Biochemist: Which surface of the target, an acyl carrier protein from an unclassified Aquimarina, does this antibody Fv cover?

The target is: MDKVNERPVTADGILLQLKQMIIEVVGEDFLSLEDINEDCSFTDDLEMESIEIVQFADKVKGMYGEHVDLAGWMSSMEMEKIFNLTLKEVVAYLEKAILATN

The starting antibody is: VH: EVQLQQSGADLVKPGASVKLSCTASGFDLTPLFIHWVKQRPEQGLEWIGRISPRKGRPKYDPKFQGKATITTDTSSNTAYLQLSSLTSEDTAVYYCASFLLEDFVLRDYWGQGTSVTVSS VL: DIQMTQSPASLSASVGETVTITCRASGNVNGNLAWYQQKQGKSPQLLVYSASPQADGVPSRFSGSGSGTQYSLKINSLQPEDFGSYYCQHFQKNRRTFGGGTKLEIK

Structure prediction before any mutation:
């Protein structure tokens, strides 16, 4: 089984994938895996702005396929609510979305 | 209406400083990031830096470190770009920009640009 | 530092033609690449924000593609309003680097 076809099915596995995508968006010179935990918020803790959050959501869609819709989930939220989302909340959504398609 | 309104054109002498403004209307700058971009005549775009008004911490392209100072005044919903020790290389149009999310749709907003001319 | 090399520097084409503009990075940018349009005398406008997804309101004739170090903006069936300059931009939190630009002139 190769890495391209494997998807994480645990909260810890999902969190690790999200950390790696954030580092890819923000840049390896700025953040390391050690700097990111489940309580980090997009803007206050990760200093991600609107375009970076949208990029992150696009990477999530690429990883988990069309059955997860992070953009749709966030589309009902006010902008400041999105900025204050934590990785824990994103993991919780993804767990639920992945489970619903099985 | 959402817009960024920039201060008017400046004609300044070499060695002086100038402070440009960018005022947001229709939205609050505080939770956002404000970017400044330079465009010399008949040249391309250069990113100067950005600031988070909430954190008060600007970041700059290394080429503008020491030349540019980016600040904000949240009470007036305004960002500023100060350019010091002006030379002819600073003659340019300067844009401010910000990125908003509305229903998770990314939208970029740009000021109209401020022309700065450095002339002896 | 990642340097962005954009080509061609200028380009003339007729309405209805298809053109491609390229941007090469000196290192892997992981799709952290945007495309902007700037019409004469106007502010820039975002076209593409993550190598391929379009910004809101951008006509479907604009398409971004690429990965790693090589990226392209394709404009299908050019319209008169497409005249202007186009810039790629690599971005990370502490740096944004524009390409040198491509001036597109409609014949």
């Amino acid at each position: 089984m190769d890495k391209v076809n494997e998807r994480p099915v645990t909260a810890d596995g999902i969190l690790l994938q999200l950390k790696q995508m954030i580092i890819e968006v923000v840049g390896e010179d700025f953040l390391s895996l050690e700097d990111i935990n489940e309580d980090c918020s997009f803007t206050d803790d990760l200093e991600m702005e609107s375009i970076e959050i949208v990029q992150f959501a696009d990477k999530v869609k690429g990883m988990y396929g069309e059955h997860v819709d992070l953009a749709g989930w966030m589309s009902s939220m006010e902008m400041e609510k999105i900025f204050n989302l934590t990785l824990k909340e994103v993991v919780a959504y993804l767990e639920k979305a992945i489970l619903a398609t099985n | 209406e959402v817009q960024l309104q920039q201060s008017g054109a400046d004609l300044v002498k070499p060695g002086a400083s100038v402070k440009l403004s960018c005022t947001a209307s229709g939205f609050d700058l505080t939770p956002l990031f404000i970017h400044w971009v330079k465009q010399r005549p008949e040249q391309g775009l250069e990113w100067i830096g950005r600031i988070s008004p909430r954190k008060g911490r600007p970041k700059y392209d290394p080429k503008f470190q020491g030349k540019a100072t980016i600040t904000t005044d949240t009470s007036s919903n305004t960002a500023y770009l100060q350019l010091s020790s002006l030379t002819s290389e600073d003659t340019a149009v300067y844009y401010c920009a910000s990125f908003l999310l509305e229903d998770f749709v990314l939208r970029d907003y740009w000021g109209q640009g401020t022309s700065v001319t450095v002339s002896s | 530092d990642i340097q962005m090399t954009q080509s061609p520097a200028s380009l003339s084409a007729s309405v209805g033609e298809t053109v491609t503009i390229t941007c090469r990075a000196s290192g892997n940018v992981n799709g952290n690449l945007a495309w902007y349009q700037q019409k004469q005398g106007k502010s820039p406008q975002l076209l593409v924000y993550s190598a391929s997804p379009q910004a809101d309101g951008v006509p479907s004739r604009f398409s971004g593609s690429g990965s790693g170090t090589q990226y392209s903006l394709k404009i299908n069936s050019l319209q008169p309003e497409d005249f202007g300059s186009y810039y790629c931009q690599h971005f990370q939190k502490n740096r944004r680097t524009f390409g040198g630009g491509t001036k597109l002139e409609i014949k």

Structural biologist: It covers an acidic stretch including E47, E49 and E52, a largely nonpolar helical surface including I51, V54, M79 and F83, and the region around V26. Antibody residues carry H: or L: for the heavy or light chain, target residues have no prefix, and numbering is sequential along each chain. All structures and outcomes here are computed, not measured.

Biochemist: What happens with L to I at position H:32 and L to N at position H:106?

Structural biologist: This variant is expected to be a much weaker binder than the start. H:I32 keeps F83 but loses M79, and H:N106 gives up the packing against S50 and I51. Lost nonpolar contact at either site could be responsible.

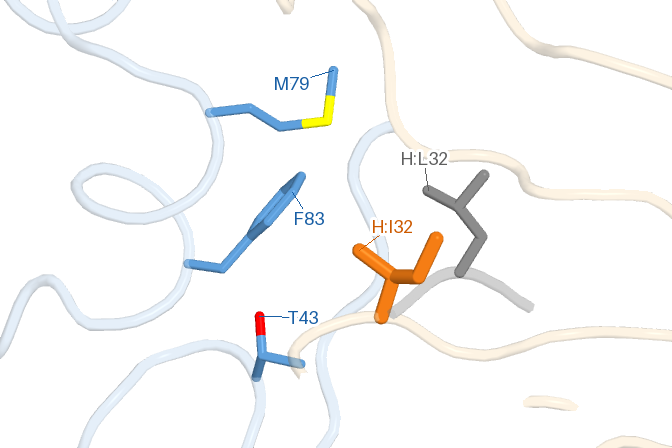
L to I at position H:32, with the old side chain gray, the new one orange, and target residues T43, M79 and F83 blue. Throughout, dashed lines are the polar contacts of just the one model drawn; a bond that most other predictions lack is treated as absent in the text.

Biochemist: And F to N at position L:91 with Q to D at position L:92?

Structural biologist: The pair is predicted to be advantageous and becomes the current lead. L:N91 only grazes I51 and Q55, where the phenylalanine packs, and L:D92 sits more loosely against V26 and G27. H:L101 gains I53, but the contacts do not readily explain the improvement.

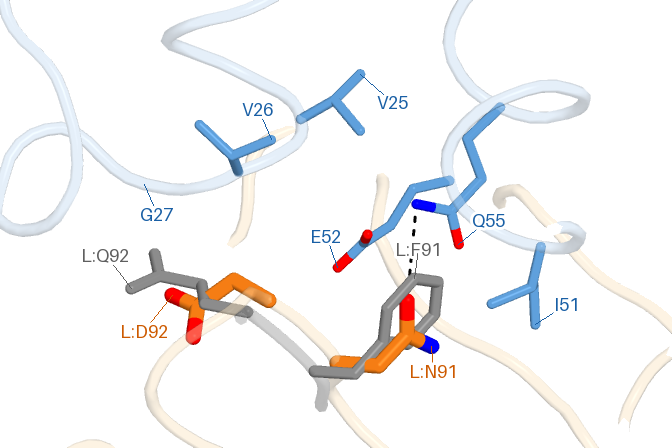
F to N at position L:91 and Q to D at position L:92, near V26, G27, I51 and Q55.

Biochemist: What about D to G at position H:103 and N to Y at position L:91?

Structural biologist: They are predicted to be tolerated, without benefit, so the current lead stays. L:Y91 packs against I51 and hydrogen-bonds to Q55, while H:103 hardly reaches S75 either way. A ring at L:91 seems optional.

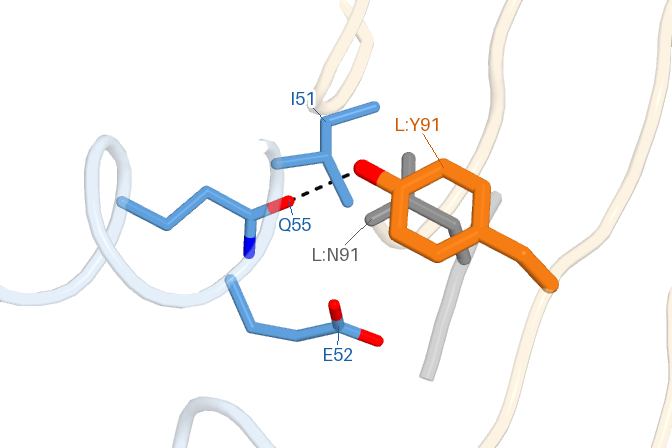
N to Y at position L:91, near I51, E52 and Q55.

Biochemist: N to K at position L:30, with K to R at position L:93?

Structural biologist: That is expected to be a weaker binder. L:K30 loses the contacts with E24 and K59, and L:R93 trades a backbone hydrogen bond with V26 for bonds to the L46 and E47 backbones. H:L101 also leaves I53 and M79, so the cost may be spread out.

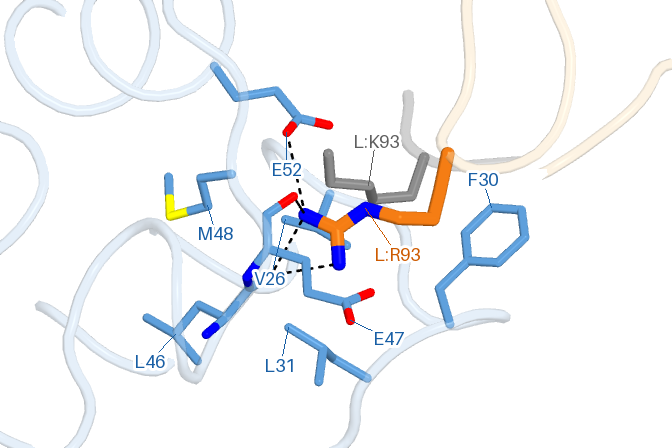
K to R at position L:93, near V26, F30, L46 and E47.

Biochemist: Suppose K to R at position L:93 comes with D to L at position L:92?

Structural biologist: Predicted binding is essentially unchanged. L:R93 keeps the V26 backbone bond and forms a salt bridge with D29 instead of packing. L:L92, like the aspartate, only brushes V25 through G27.

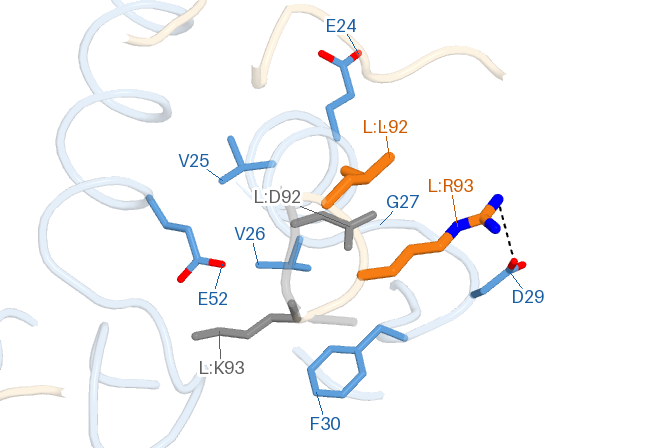
D to L at position L:92 and K to R at position L:93, near V26, G27 and D29.

Biochemist: How do L to R at position H:32 and S to I at position L:50 fare?

Structural biologist: Together they are predicted to be damaging. H:R32 largely withdraws from M79 and F83, nonpolar partners that probably suit a charge poorly. L:I50 reaches V54 but lacks the hydroxyl that bonds to D58.

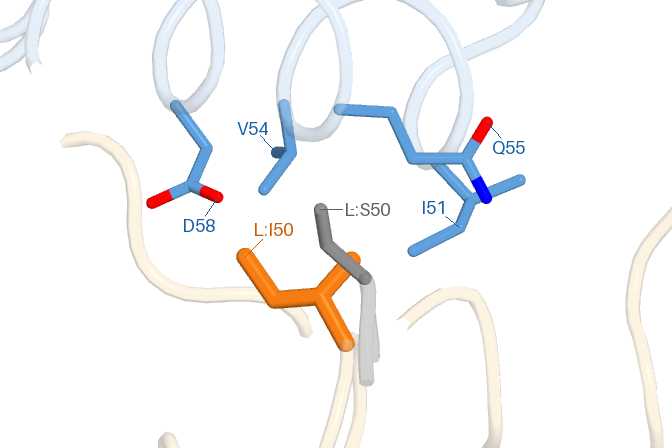
S to I at position L:50, near V54, Q55 and D58.

Biochemist: And L to F at position H:106 with N to G at position L:30?

Structural biologist: A much weaker binder is expected. H:F106 retains S50 and I51 but loses V54, and L:G30 lets go of E24 and K59. H:F104 also loses I82, suggesting that the bulkier ring disturbs neighboring packing.

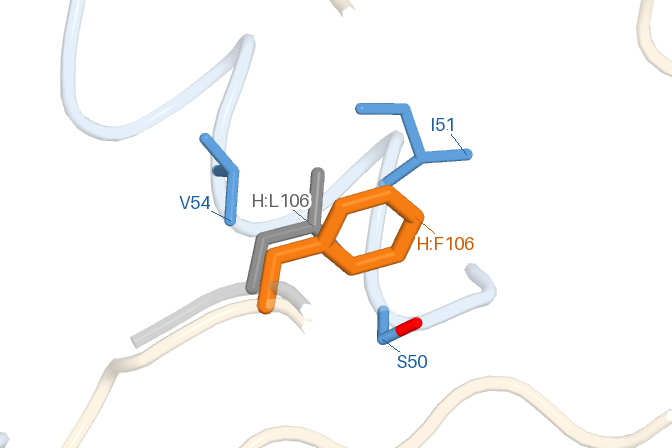
L to F at position H:106, near S50, I51 and V54.

Biochemist: What of F to Y at position H:99 and N to S at position L:91?

Structural biologist: The pair is predicted to be tolerated, leaving the current lead in place. H:Y99 preserves the backbone hydrogen bond to S50 and adds packing against I51. L:S91 remains as peripheral as the asparagine.

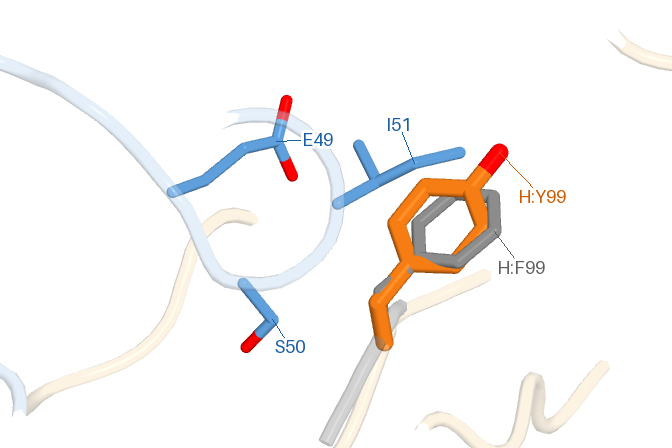
F to Y at position H:99, near E49, S50 and I51.

Biochemist: F to K at position H:33, plus D to W at position L:92?

Structural biologist: This variant is expected to be a weaker binder. H:K33 keeps E49 but loses E47, forming no salt bridge despite its charge. L:W92 bonds to the E24 backbone and lies against V26 and G27, perhaps displacing L:K93, which loses its V26 packing.

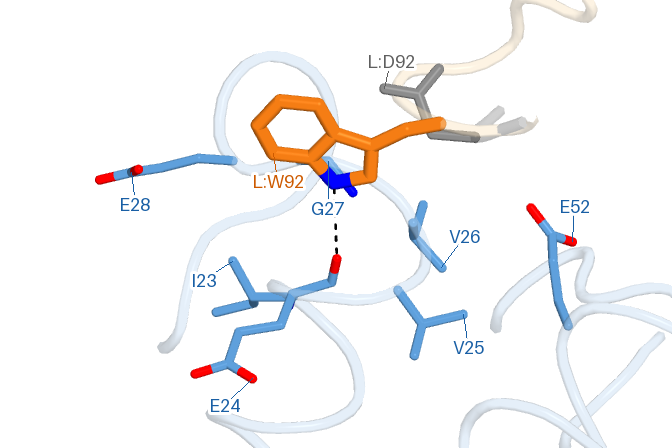
D to W at position L:92, near E24, V26 and G27.

Biochemist: How about N to Y at position L:30 and N to W at position L:32?

Structural biologist: These are predicted to be neutral overall. L:Y30 has no lasting contact, while L:W32 exchanges hydrogen bonds to the E24 and V25 backbones for packing against Q55 and K59. The new packing may offset the losses.

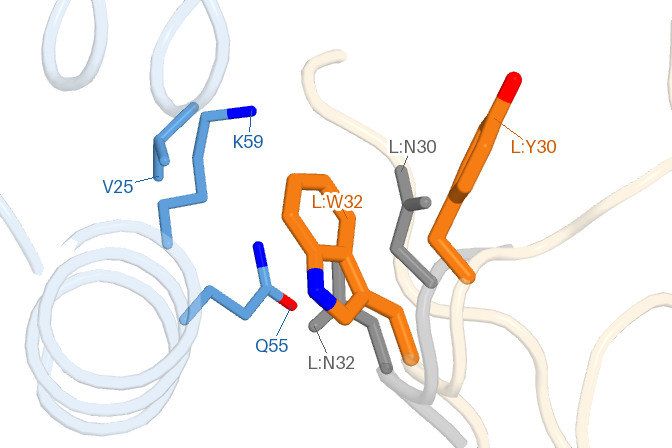
N to Y at position L:30 and N to W at position L:32, near V25, Q55 and K59, with the old binder overlaid on the new pose.

Biochemist: And L to F at both positions H:101 and H:106?

Structural biologist: That combination is predicted to be damaging. H:F106 keeps the leucine's partners, but H:F101 moves from S50, I53 and M79 to V54, A71 and S75. H:L32 loses M79 and F83, as though the added bulk shifts the loops.

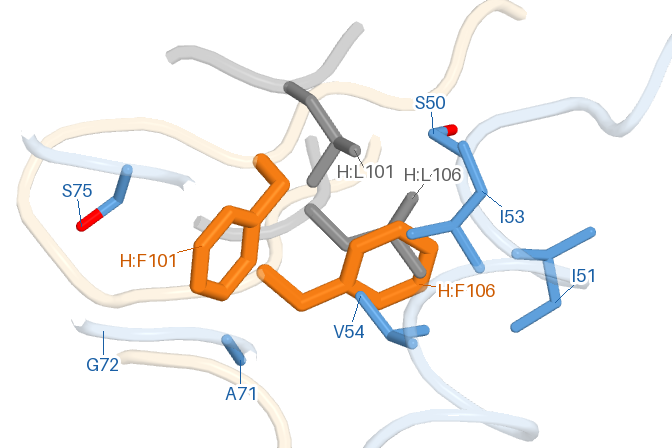
L to F at positions H:101 and H:106, near S50, I51, V54, A71 and S75.

Biochemist: What follows from F to N at position H:104 and N to H at position L:91?

Structural biologist: It is expected to be a far weaker binder. H:F104 nestles among I53, V54, A57, A71, M74, S75 and I82, whereas asparagine only hydrogen-bonds to S75 and the G72 backbone. New bonds from L:H91 to E52 and Q55 apparently cannot replace that hydrophobic packing.

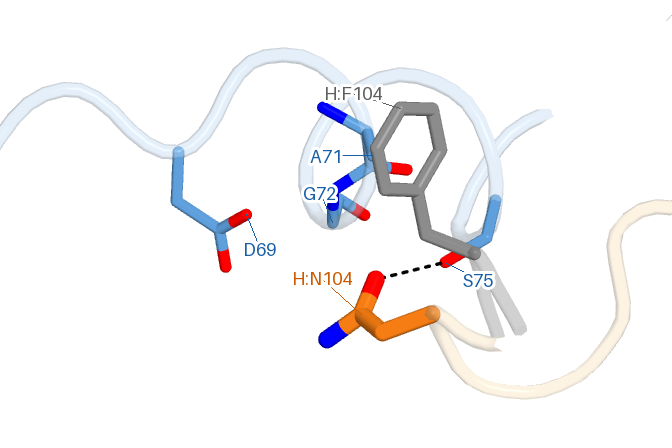
F to N at position H:104, near G72 and S75, with the old binder overlaid on the new pose.

Biochemist: And L to Q at position H:101 with F to V at position H:104?

Structural biologist: These mutations are predicted to be severely damaging. H:V104 merely skims D69, A71 and G72, and H:Q101 shifts to V54 and the A71 backbone. Valine is nonpolar, but probably too short to fill the ring's place.

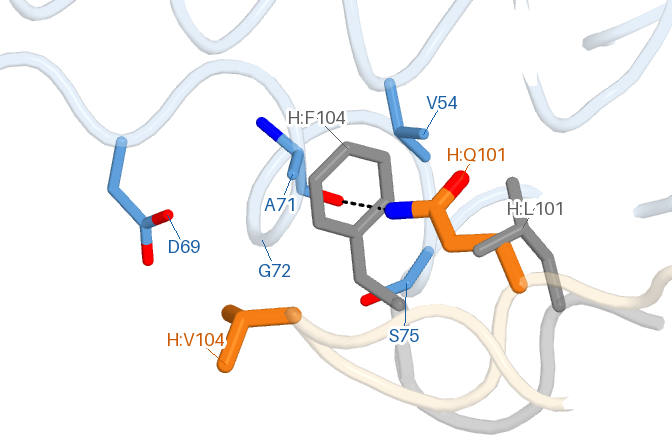
L to Q at position H:101 and F to V at position H:104, near V54, A71 and G72, with the old binder overlaid on the new pose.

Biochemist: L to V at position H:100, with K to R at position L:93?

Structural biologist: No real change in binding is predicted. H:V100 still contacts M79. L:R93 keeps the V26 backbone bond, adding an E47 salt bridge and hydrogen bonds to the F30 and L46 backbones, without evident reward.

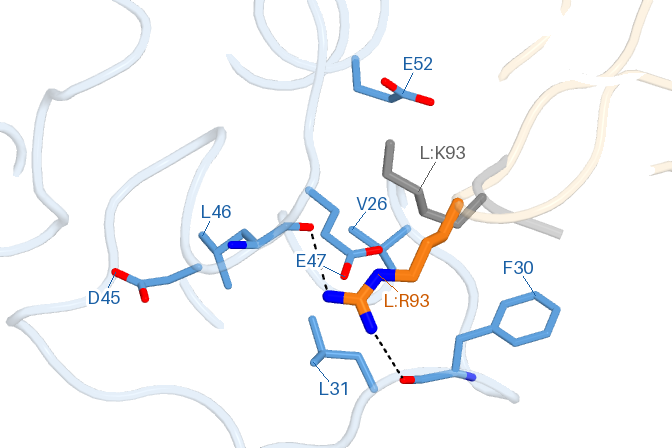
K to R at position L:93, near V26, F30, L46 and E47.

Biochemist: What about R to T at position H:57 and L to I at position H:101?

Structural biologist: They are predicted to be tolerated, and the current lead stands. H:T57 loses the E47 salt bridge, which therefore seems dispensable. H:I101 holds S50 and I53 while swapping M79 for V54, another nonpolar partner.

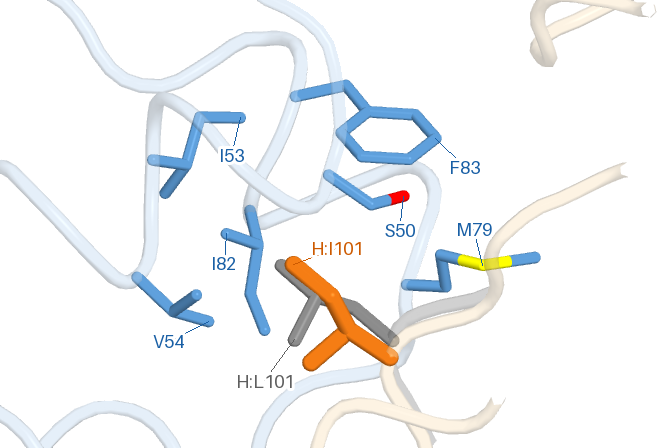
L to I at position H:101, near S50, I53, V54 and M79.

Biochemist: And F to H at position H:104 with L to Y at position H:106?

Structural biologist: This is expected to be a much weaker binder. H:Y106 retains S50, I51 and V54, but H:H104 leaves the hydrophobic cluster, contacting only G72 and S75. Its smaller, more polar ring seems a poor substitute.

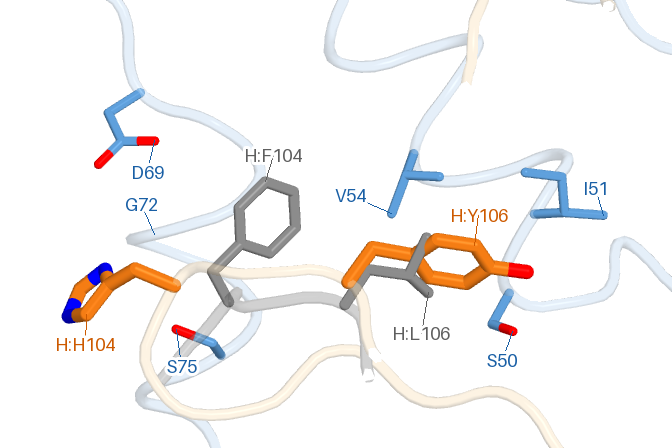
F to H at position H:104 and L to Y at position H:106, near I51, V54, G72 and S75, with the old binder overlaid on the new pose.

Biochemist: How do F to N at position H:33 and F to W at position H:99 fare?

Structural biologist: The variant is expected to be a stronger binder and becomes the current lead. H:N33 gives up E47 packing but hydrogen-bonds to E49, while H:W99 keeps the backbone bond to S50 and adds I51. An amide beside a carboxylate and a larger ring beside isoleucine could both help, though their effects cannot be separated.

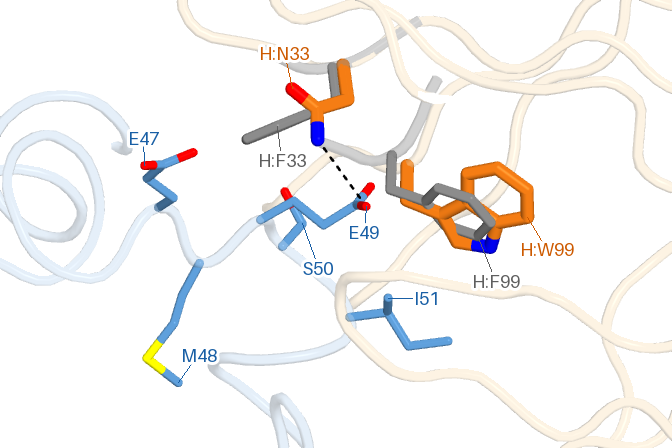
F to N at position H:33 and F to W at position H:99, near E47, E49, S50 and I51.

Biochemist: Which design comes out best overall?

Structural biologist: That one, predicted to bind more strongly than the start. It carries forward L:N91 and L:D92 and adds H:N33 and H:W99.

Its sequence is: VH: EVQLQQSGADLVKPGASVKLSCTASGFDLTPLNIHWVKQRPEQGLEWIGRISPRKGRPKYDPKFQGKATITTDTSSNTAYLQLSSLTSEDTAVYYCASWLLEDFVLRDYWGQGTSVTVSS VL: DIQMTQSPASLSASVGETVTITCRASGNVNGNLAWYQQKQGKSPQLLVYSASPQADGVPSRFSGSGSGTQYSLKINSLQPEDFGSYYCQHNDKNRRTFGGGTKLEIK

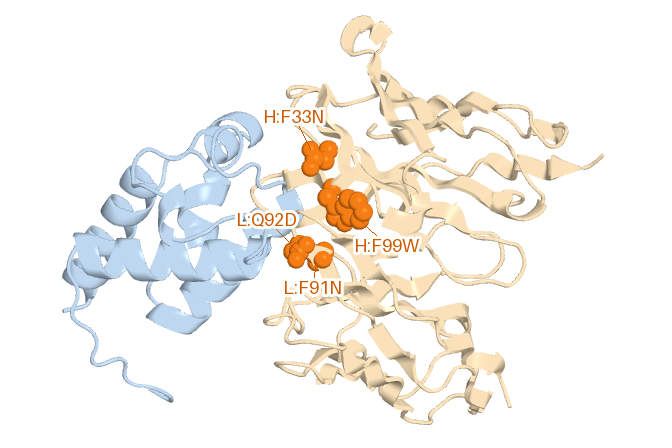
The whole final complex, with the target pale blue, the binder pale orange and side chains differing from the start as orange spheres.

Biochemist: So what does this target want from a binder?

Structural biologist: The predictions favor phenylalanine at H:104 in the hydrophobic cluster, leucine at H:106 against I51 and V54, and leucine at H:32 against M79 and F83. Every variant replacing one of these fares worse, although mutations always come in pairs.

They also favor asparagine at H:33 bonding to E49 together with tryptophan at H:99 against I51, and asparagine at L:91 with aspartate at L:92, though those two positions accept alternatives. Basic residues such as H:R54 and L:R96 meet the acidic surface, and L:93 takes lysine or arginine where the V26 backbone bond survives.

They argue against smaller or polar residues at H:104, rings or asparagine at H:106, and assuming that extra positive charge helps simply because the target is acidic.